User: The target is an SGNH domain-containing protein from Streptomyces, possibly just one domain of it, and the binder is an antibody Fv.

Target sequence: MNAGLGGCGILLPVGKETPEACRKWPTRWPSYLQKYKPDAILLTVGFWDVTPQRLAGDKEAHDLTSPAHETAFRDRLNQAISLLTERNTPLYLMTSQQAGHPKYRSSALVMNRVLREASAKHPGVRLLDLRGQLCNDDGCPQVLAGTQVYDPTEHPTKPARARLANWALNAMFTKDGA

Starting Fv: VH: QVQLQESGPGLVKPSETLSLTCTVSGFSISNYDVHWVRQAPGKGLEWLGVIFSSGSTYYNTPFTSRLTISVDTSKNQFSLKLSSVTAADTAVYYCARQYYNTLYHWGQGTLVTVSS VL: EIVLTQSPDFQSVTPKEKVTITCRASQSVLIFLHWYQQKPDQSPKLLIKHAKTLLSGIPSRFSGSGSGTDFTLTINSLEAEDAATYYCQQNWDSPWTFGQGTKLEIK

A model of the two together, with the target as the first chain:
């Protein structure tokens, strides 16, 4: 089940640019869990959380390299984890591939560090390292293991998405998956 | 079992630095966030700040210039320092471990009196 | 900062009575409001998380309700051991904040 909305993150910036539907995840996700009773949950944190945004009390937009915004993201992530794990359903957190994007790299690295910390702190929470599947220590190549990873608009290609989907399903639904 | 224990001097003079230690046992200190909360005599609870498992901190706004929270993993200890204290800083000080989204485990608290 | 205002500040109650304590937030905290009990000379104890979820080992006479800005803690049949101060606490946004407390005493 895909309960996400395009253009949404878990941070809730001030202003009219954030769709009202994006602000409802704290009520929507528990409702979906009650209705569908999933065997596993994958949380993919959206692109918008790594971009500059204005949160309550901000004079200017900031991204996650701001300590206050990092703290806000931790708060929202802890809240999301608490809601999603209330029934002891396995929860998987996927790291952001935006760390390979030059414009967002520093902010996305902060996001990925916070995601790693959350998985280490919570026994029912595991990390799916999407960045590790797409990138290595030297960078994020355009071709990885024979697959063209990004199209000209810097989105994953259909073959790359299929490979990633298979990897994620194996990690979530096998005893030996990671 | 999880235990937290605050310790430090019970009396501090005005303008000096209040310094407390929280010693923990029953869990890996590097995997949990620890908060400090205080309570003035006869008053309510006041959140001071948090140190995350990464070592990063966030302090409540009135304390950003005076408060330092730190960790020593080799001693299983968290520390709080509050500089330039006044009588308004007289309180029972608690450390508390965050479990998921809540403050589930608390120390017993230690009273610090700021007096001339 | 999100201010939490509890009502009443103090209540003297008879055992077996139903007690209701309210907490109002200055802006929505959705469901991220928690209730603590603090007996004299003791540390706070978490009773209810996420407005309504009773912690393991807490007597079923305690219940919580509400969302957004208005929340209620209810003790359906007060016991003498329930004499304590009760705090609501939000962690929707940092800084985390507590209500001013509600002290219950037994008549």
């Amino acid at each position: 089940m895909n309960a996400g909305l395009g253009g949404c993150g878990i941070l809730l910036p001030v202003g009219k640019e954030t769709p009202e539907a994006c602000r409802k995840w704290p009520t929507r996700w528990p409702s979906y869990l009650q209705k569908y009773k999933p065997d596993a949950i994958l949380l993919t944190v959206g692109f918008w959380d790594v971009t500059p945004q204005r949160l309550a009390g901000d004079k200017e937009a900031h991204d996650l390299t701001s300590p206050a915004h990092e703290t806000a993201f931790r708060d929202r992530l802890n809240q999301a984890i608490s809601l999603l794990t209330e029934r002891n359903t396995p929860l998987y957190l996927m790291t952001s591939q935006q760390a390979g994007h030059p414009k967002y790299r520093s902010s996305a690295l902060v996001m990925n560090r916070v995601l790693r910390e959350a998985s280490a702190k919570h026994p029912g929470v595991r990390l799916l390292d999407l960045r590790g599947q797409l990138c290595n220590d030297d960078g994020c190549p355009q071709v990885l293991a024979g697959t063209q990873v990004y199209d000209p608009t810097e989105h994953p290609t259909k073959p790359a998405r299929a490979r990633l989907a298979n990897w994620a399903l194996n990690a979530m639904f096998t005893k030996d998956g990671a | 079992q999880v235990q937290l224990q605050e310790s430090g001097p019970g009396l501090v003079k005005p303008s000096e630095t209040l310094s407390l230690t929280c010693t923990v046992s029953g869990f890996s200190i590097s995997n949990y966030d620890v908060h400090w909360v205080r309570q003035a005599p006869g008053k309510g609870l006041e959140w001071l700040g948090v140190i995350f498992s990464s070592g990063s901190t966030y302090y409540n706004t009135p304390f950003t210039s005076r408060l330092t929270i730190s960790v020593d993993t080799s001693k299983n200890q968290f520390s709080l320092k509050l500089s330039s204290v006044t009588a308004a800083d007289t309180a029972v000080y608690y450390c508390a471990r965050q479990y998921y989204n809540t403050l589930y485990h608390w120390g017993q608290g230690t009273l610090v009196t700021v007096s001339s | 900062e999100i201010v939490l205002t509890q009502s009443p500040d103090f209540q003297s109650v008879t055992p077996k009575e139903k007690v209701t304590i309210t907490c109002r937030a200055s802006q929505s905290v959705l469901i991220f409001l928690h209730w603590y009990q603090q007996k004299p000379d003791q540390s706070p104890k978490l009773l209810i998380k996420h407005a309504k979820t009773l912690l393991s080992g807490i007597p079923s006479r305690f219940s919580g309700s509400g969302s957004g800005t208005d929340f209620t803690l209810t003790i359906n049949s007060l016991e003498a051991e329930d004499a304590a101060t009760y705090y609501c606490q939000q962690n929707w946004d940092s800084p985390w904040t507590f209500g001013q407390g509600t002290k219950l005493e037994i008549k």

Where is the site?

Advisor: It is mostly helical, spanning target T71 to E86, with L12, P26 and T27 on one flank and E117 to G124 on the other. Numbering runs sequentially along each chain, not by an antibody scheme. All structures and binding outcomes here are computed, not measured.

User: What does heavy-chain N101Q/light-chain T53F do?

Advisor: The modelled interface deteriorates sharply. Originally, N101 in CDR-H3 touches target Q79 and makes a backbone hydrogen bond with S82, while T53 in CDR-L2 hydrogen-bonds to target E86. The mutant cannot be placed reliably. Either larger side chain might crowd the site.

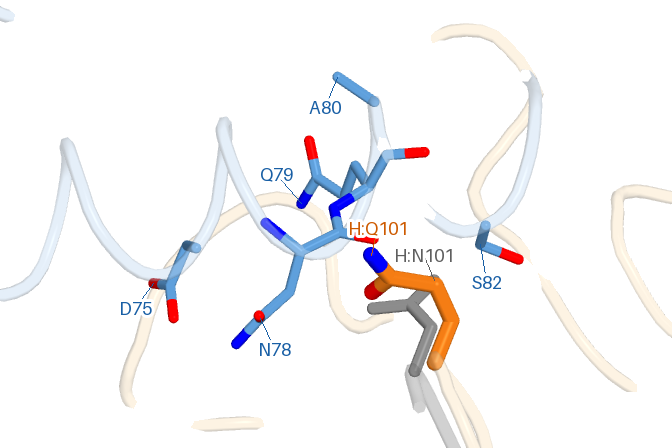
Heavy-chain N101Q near target N78, Q79 and S82, with the old side chain gray, the new one orange and target residues blue. In every panel, a dashed line is a polar contact in that particular model; the text goes by what most predictions agree on, which may be fewer bonds.

User: And heavy-chain Y58T/light-chain S94E?

Advisor: This pair makes the modelled interface deteriorate badly, leaving no dependable arrangement. Y58 in CDR-H2 had rested against target T71, and S94 in CDR-L3 had hydrogen-bonded to target D75. Glutamate beside that aspartate could be repelled, though its effect is not isolated.

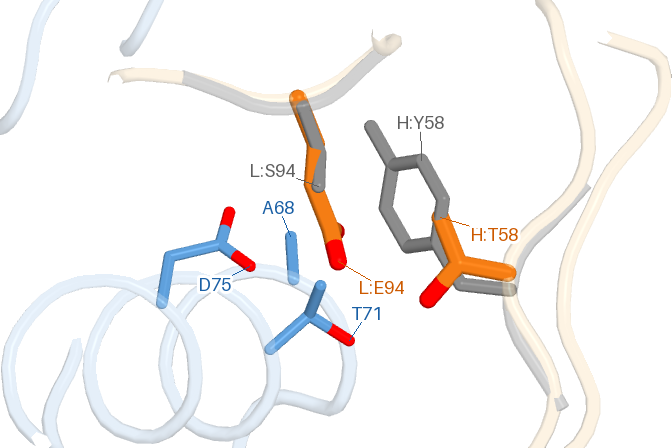
Light-chain S94E and heavy-chain Y58T, overlaid on the earlier pose beside target A68, T71 and D75.

User: What about light-chain W92A/S94Y, both in CDR-L3?

Advisor: Again the modelled interface deteriorates greatly, and the docking becomes uncertain. W92 lies against target L12, P26, R76 and Q79. Alanine would give up most of that surface, and tyrosine may not fit where S94 meets target D75.

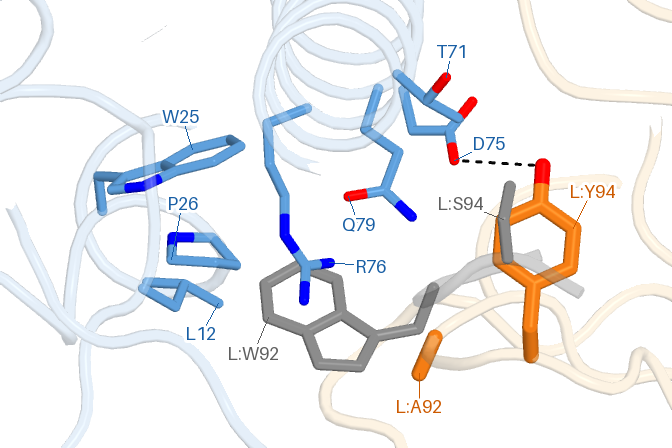
Light-chain W92A/S94Y with target L12, P26, D75, R76 and Q79.

User: How does heavy-chain Y58F/light-chain F32L fare?

Advisor: The modelled interface deteriorates severely, with no trustworthy placement. Y58, next to target T71, loses its hydroxyl. F32 in CDR-L1 spans target P26, Q79 and L83, which leucine may cover poorly. Either substitution could be responsible.

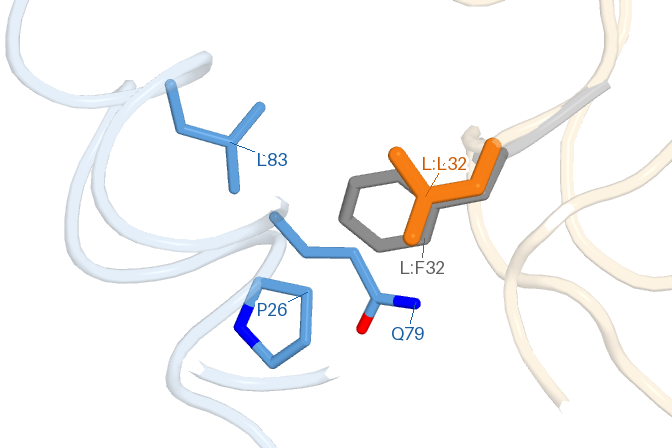
Light-chain F32L, overlaid on the earlier pose beside target P26, Q79 and L83.

User: What happens with light-chain W92M?

Advisor: The modelled interface improves, and this mutant replaces the starting design as the current lead. Methionine keeps contact with target L12 and R76, including the backbone hydrogen bond to R76, but lets go of P26 and Q79. A flexible hydrophobic chain may settle more easily here, although the contacts alone don't explain the gain.

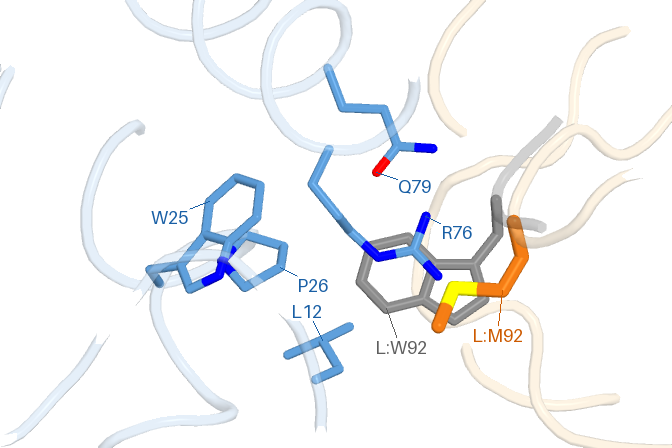
Light-chain W92M among target L12, P26, R76 and Q79.

User: And adding heavy-chain S54I/light-chain D93N?

Advisor: Relative to the current lead, the modelled interface deteriorates. S54 in CDR-H2 only grazes target R74 and E117, whereas isoleucine presses against E117. In CDR-L3, the salt bridge from D93 to target R76 becomes a neutral asparagine's hydrogen bond. Heavy-chain D33 also ends up near target E117, so repulsion may contribute.

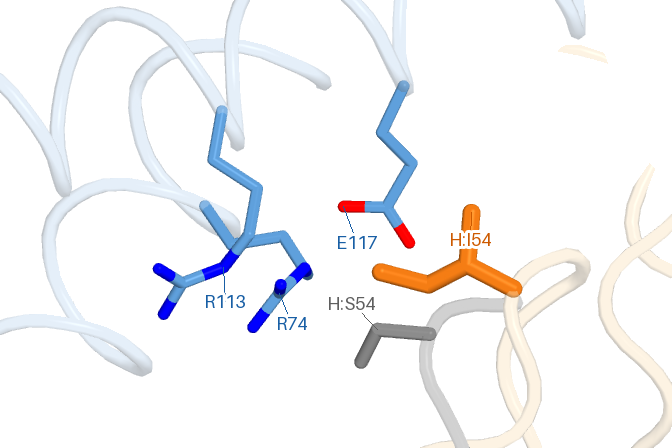
Heavy-chain S54I beside target R74, R113 and E117.

User: What about heavy-chain F52L, in CDR-H2?

Advisor: The modelled interface deteriorates steeply. F52 lies against target R74, and with leucine no reliable complex emerges. A flat ring probably suits the arginine better than a branched chain does.

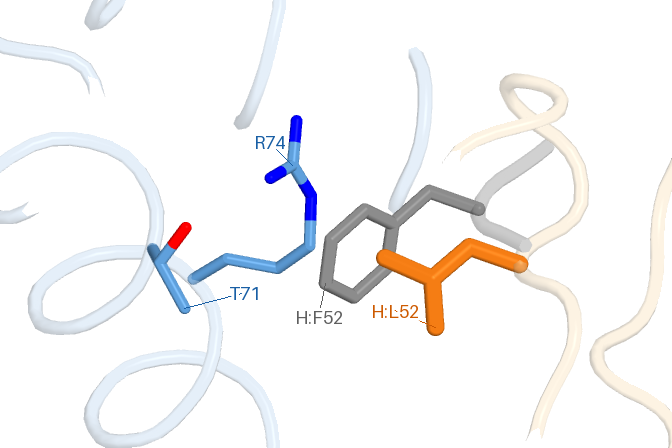
Heavy-chain F52L beside target T71 and R74.

User: And light-chain L30D, in CDR-L1?

Advisor: With aspartate, the modelled interface deteriorates drastically and the Fv's position is unresolved. L30 had covered target P26, and putting a charge against that nonpolar ring is likely costly.

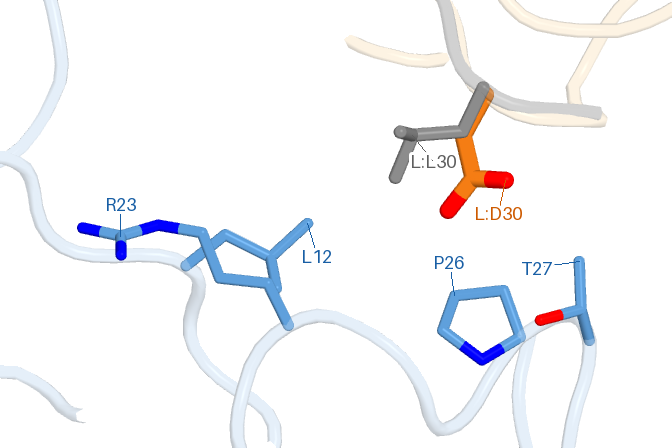
Light-chain L30D, overlaid on the earlier pose near target L12, P26 and T27.

User: What comes of heavy-chain F52Y/light-chain T53I?

Advisor: The modelled interface improves, so both join light-chain W92M in the current lead. Y52 keeps target R74, takes over the T71 contact from heavy-chain Y58 and hydrogen-bonds to target D75, plausibly through its new hydroxyl. I53 touches target E86 instead of hydrogen-bonding to it, while light-chain K49 gains a salt bridge with E86. This mutant alone cannot divide the credit.

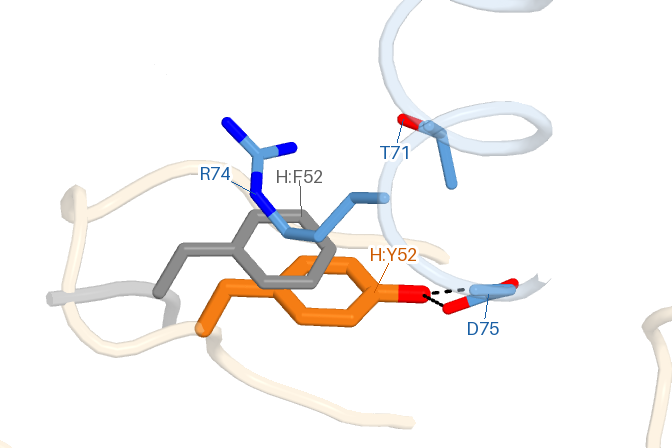
Heavy-chain F52Y with target T71, R74 and D75.

User: How about heavy-chain Y32P/S54R?

Advisor: Here the modelled interface deteriorates. Y32 in CDR-H1 brushes target K121, while proline finds no lasting partner. R54 reaches target E117, which serine only skims, but forms no salt bridge. Heavy-chain I29 gains target P123, and target T71 passes from heavy-chain Y52 back to Y58. These contacts give no clear cause, though proline might distort its loop.

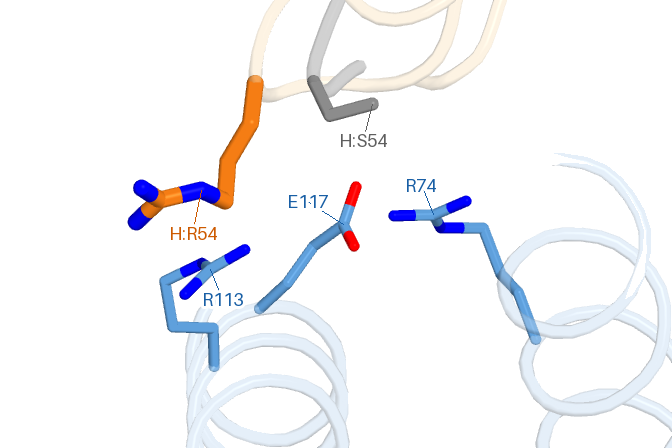
Heavy-chain S54R beside target R74, R113 and E117.

User: And heavy-chain T102K, in CDR-H3?

Advisor: The modelled interface deteriorates. Threonine has no consistent target contact, and lysine scarcely reaches target S82. Heavy-chain N101 gains contacts with target N78 and S82, but heavy-chain Y52 loses target T71 and its D75 hydrogen bond, and light-chain I53 leaves target E86. Those indirect losses may outweigh the gains.

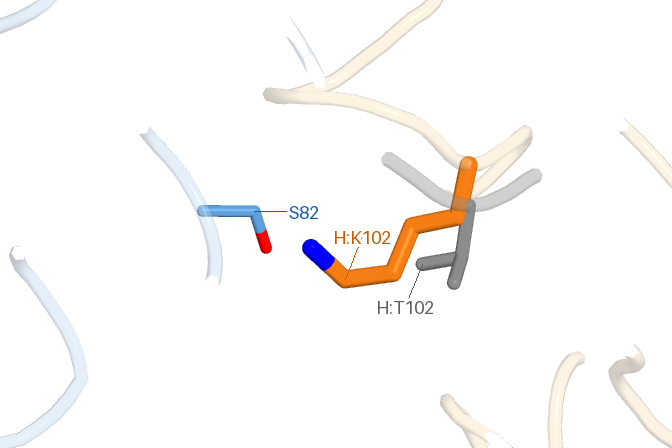
Heavy-chain T102K near target S82.

User: What does light-chain H50M, in CDR-L2, do?

Advisor: It makes the modelled interface deteriorate sharply. Histidine touches target L83, and methionine adds S82. Despite new heavy-chain contacts with target N78 and K121, light-chain F32 loses target L83 and heavy-chain Y52 loses its hydrogen bond to target D75. Methionine may be displacing more useful contacts.

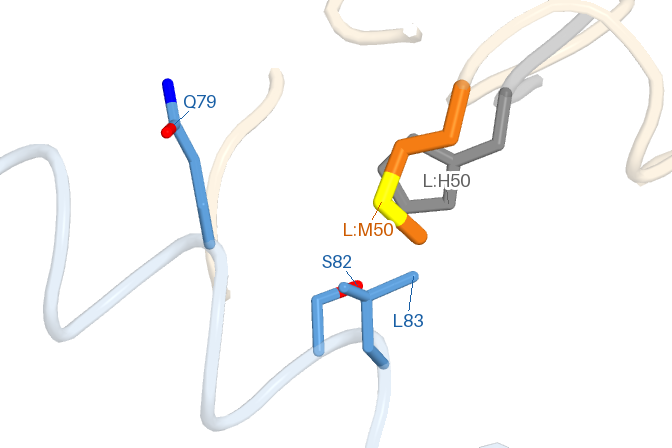
Light-chain H50M with target Q79, S82 and L83.

User: And heavy-chain Y52N/light-chain M92F?

Advisor: The modelled interface deteriorates greatly, with no credible docking. Asparagine is probably too short to replace tyrosine across target T71, R74 and D75, and a rigid phenylalanine may fit worse than methionine by target L12 and R76. Their effects cannot be separated.

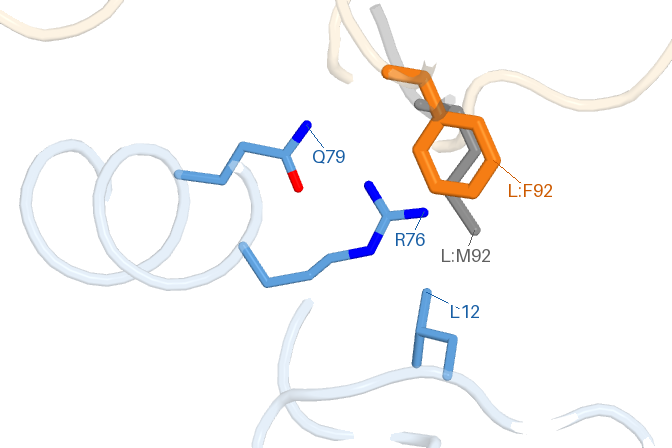
Light-chain M92F beside target L12, R76 and Q79.

User: What about heavy-chain Y52F/light-chain M92W?

Advisor: Restoring these starting residues makes the modelled interface deteriorate severely, and the placement becomes unreliable. The hydroxyl by target D75 is gone, and bulk returns beside target L12 and R76. This mutant differs from the start only by light-chain T53I, which suggests that isoleucine is no help by itself.

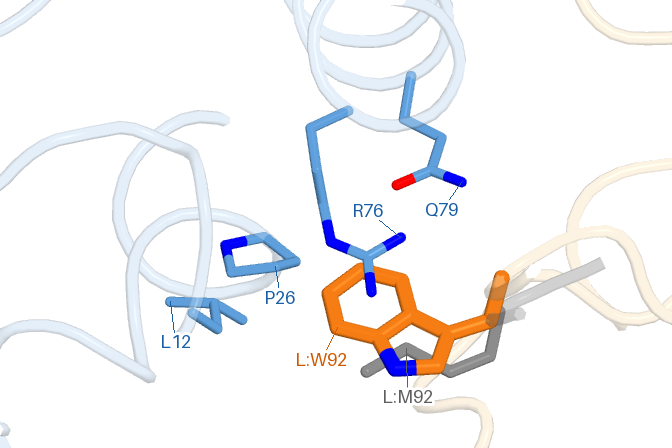
Light-chain M92W among target L12, P26, R76 and Q79.

User: How does light-chain I31P/D93N fare?

Advisor: The modelled interface improves, and both enter the current lead. In CDR-L1, P31 keeps isoleucine's contact with target L83 and adds P26. N93 hydrogen-bonds to target R76 in place of the salt bridge. Light-chain L30 gains target T27, and light-chain H50 and heavy-chain N101 settle against target S82, though light-chain M92 no longer leans on R76. Proline may shape the loop favorably, but neither substitution is tested alone.

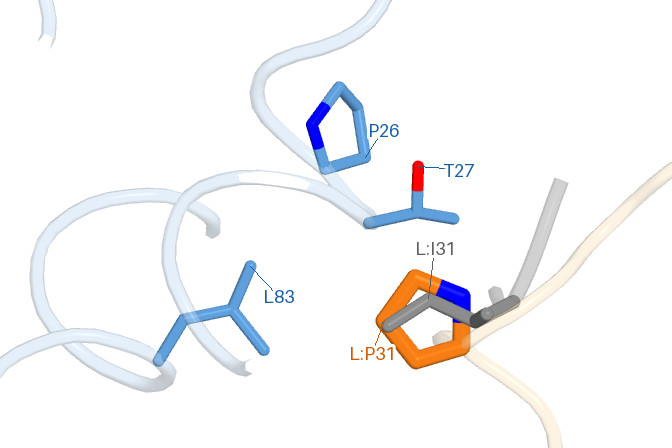
Light-chain I31P with target P26, T27 and L83.

User: And light-chain F32Q?

Advisor: The modelled interface deteriorates heavily, leaving no well-defined complex. Polar, flexible glutamine probably cannot replace the ring that bridges target P26, Q79 and L83. The current lead stands.

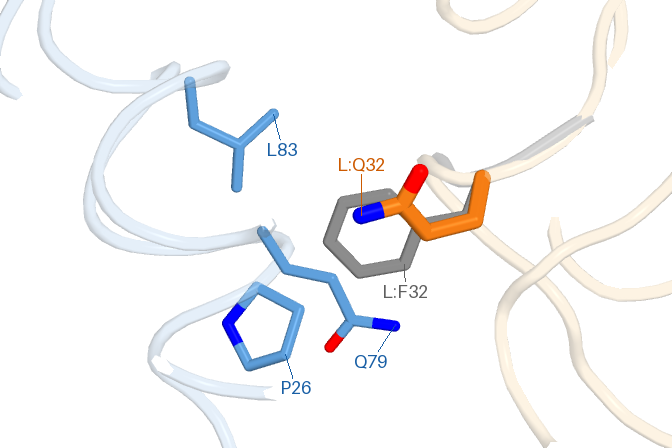
Light-chain F32Q, overlaid on the earlier pose beside target P26, Q79 and L83.

User: Which design is best overall?

Advisor: The one carrying heavy-chain F52Y and light-chain I31P/T53I/W92M/D93N. Its modelled interface improves greatly on the start and is predicted with moderate confidence.

Final Fv: VH: QVQLQESGPGLVKPSETLSLTCTVSGFSISNYDVHWVRQAPGKGLEWLGVIYSSGSTYYNTPFTSRLTISVDTSKNQFSLKLSSVTAADTAVYYCARQYYNTLYHWGQGTLVTVSS VL: EIVLTQSPDFQSVTPKEKVTITCRASQSVLPFLHWYQQKPDQSPKLLIKHAKILLSGIPSRFSGSGSGTDFTLTINSLEAEDAATYYCQQNMNSPWTFGQGTKLEIK

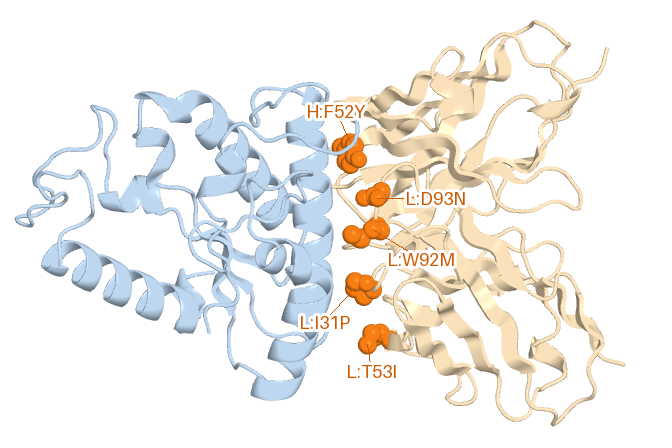
The whole final complex, target pale blue and binder pale orange, with side chains that differ from the start as orange spheres.

User: So what does this target want from a binder?

Advisor: On the heavy chain, the predictions favor an aromatic residue at 52, preferably tyrosine, lying against target T71 and R74 and hydrogen-bonding to D75. Heavy-chain D33 pairs with target K121, and heavy-chain Y100 covers target I81, S82, H122 and P123, though neither is varied. Heavy-chain N101 sits against target Q79 and S82.

On the light chain, they favor nonpolar L30, P31 and aromatic F32 over the target patch of P26, T27 and L83. They also favor H50 beside target S82, L83 and E86, and flexible methionine at 92. Light-chain positions 91 and 92 make backbone hydrogen bonds in the target's R76 and Q79 region, and a neutral polar residue suffices at light-chain 93, at least alongside P31.

The predictions argue against light-chain L30D, F32Q and H50M, and heavy-chain F52L and T102K. Larger residues at heavy-chain 54 or 101 and light-chain 94 also look unfavorable, although that evidence comes only from paired substitutions.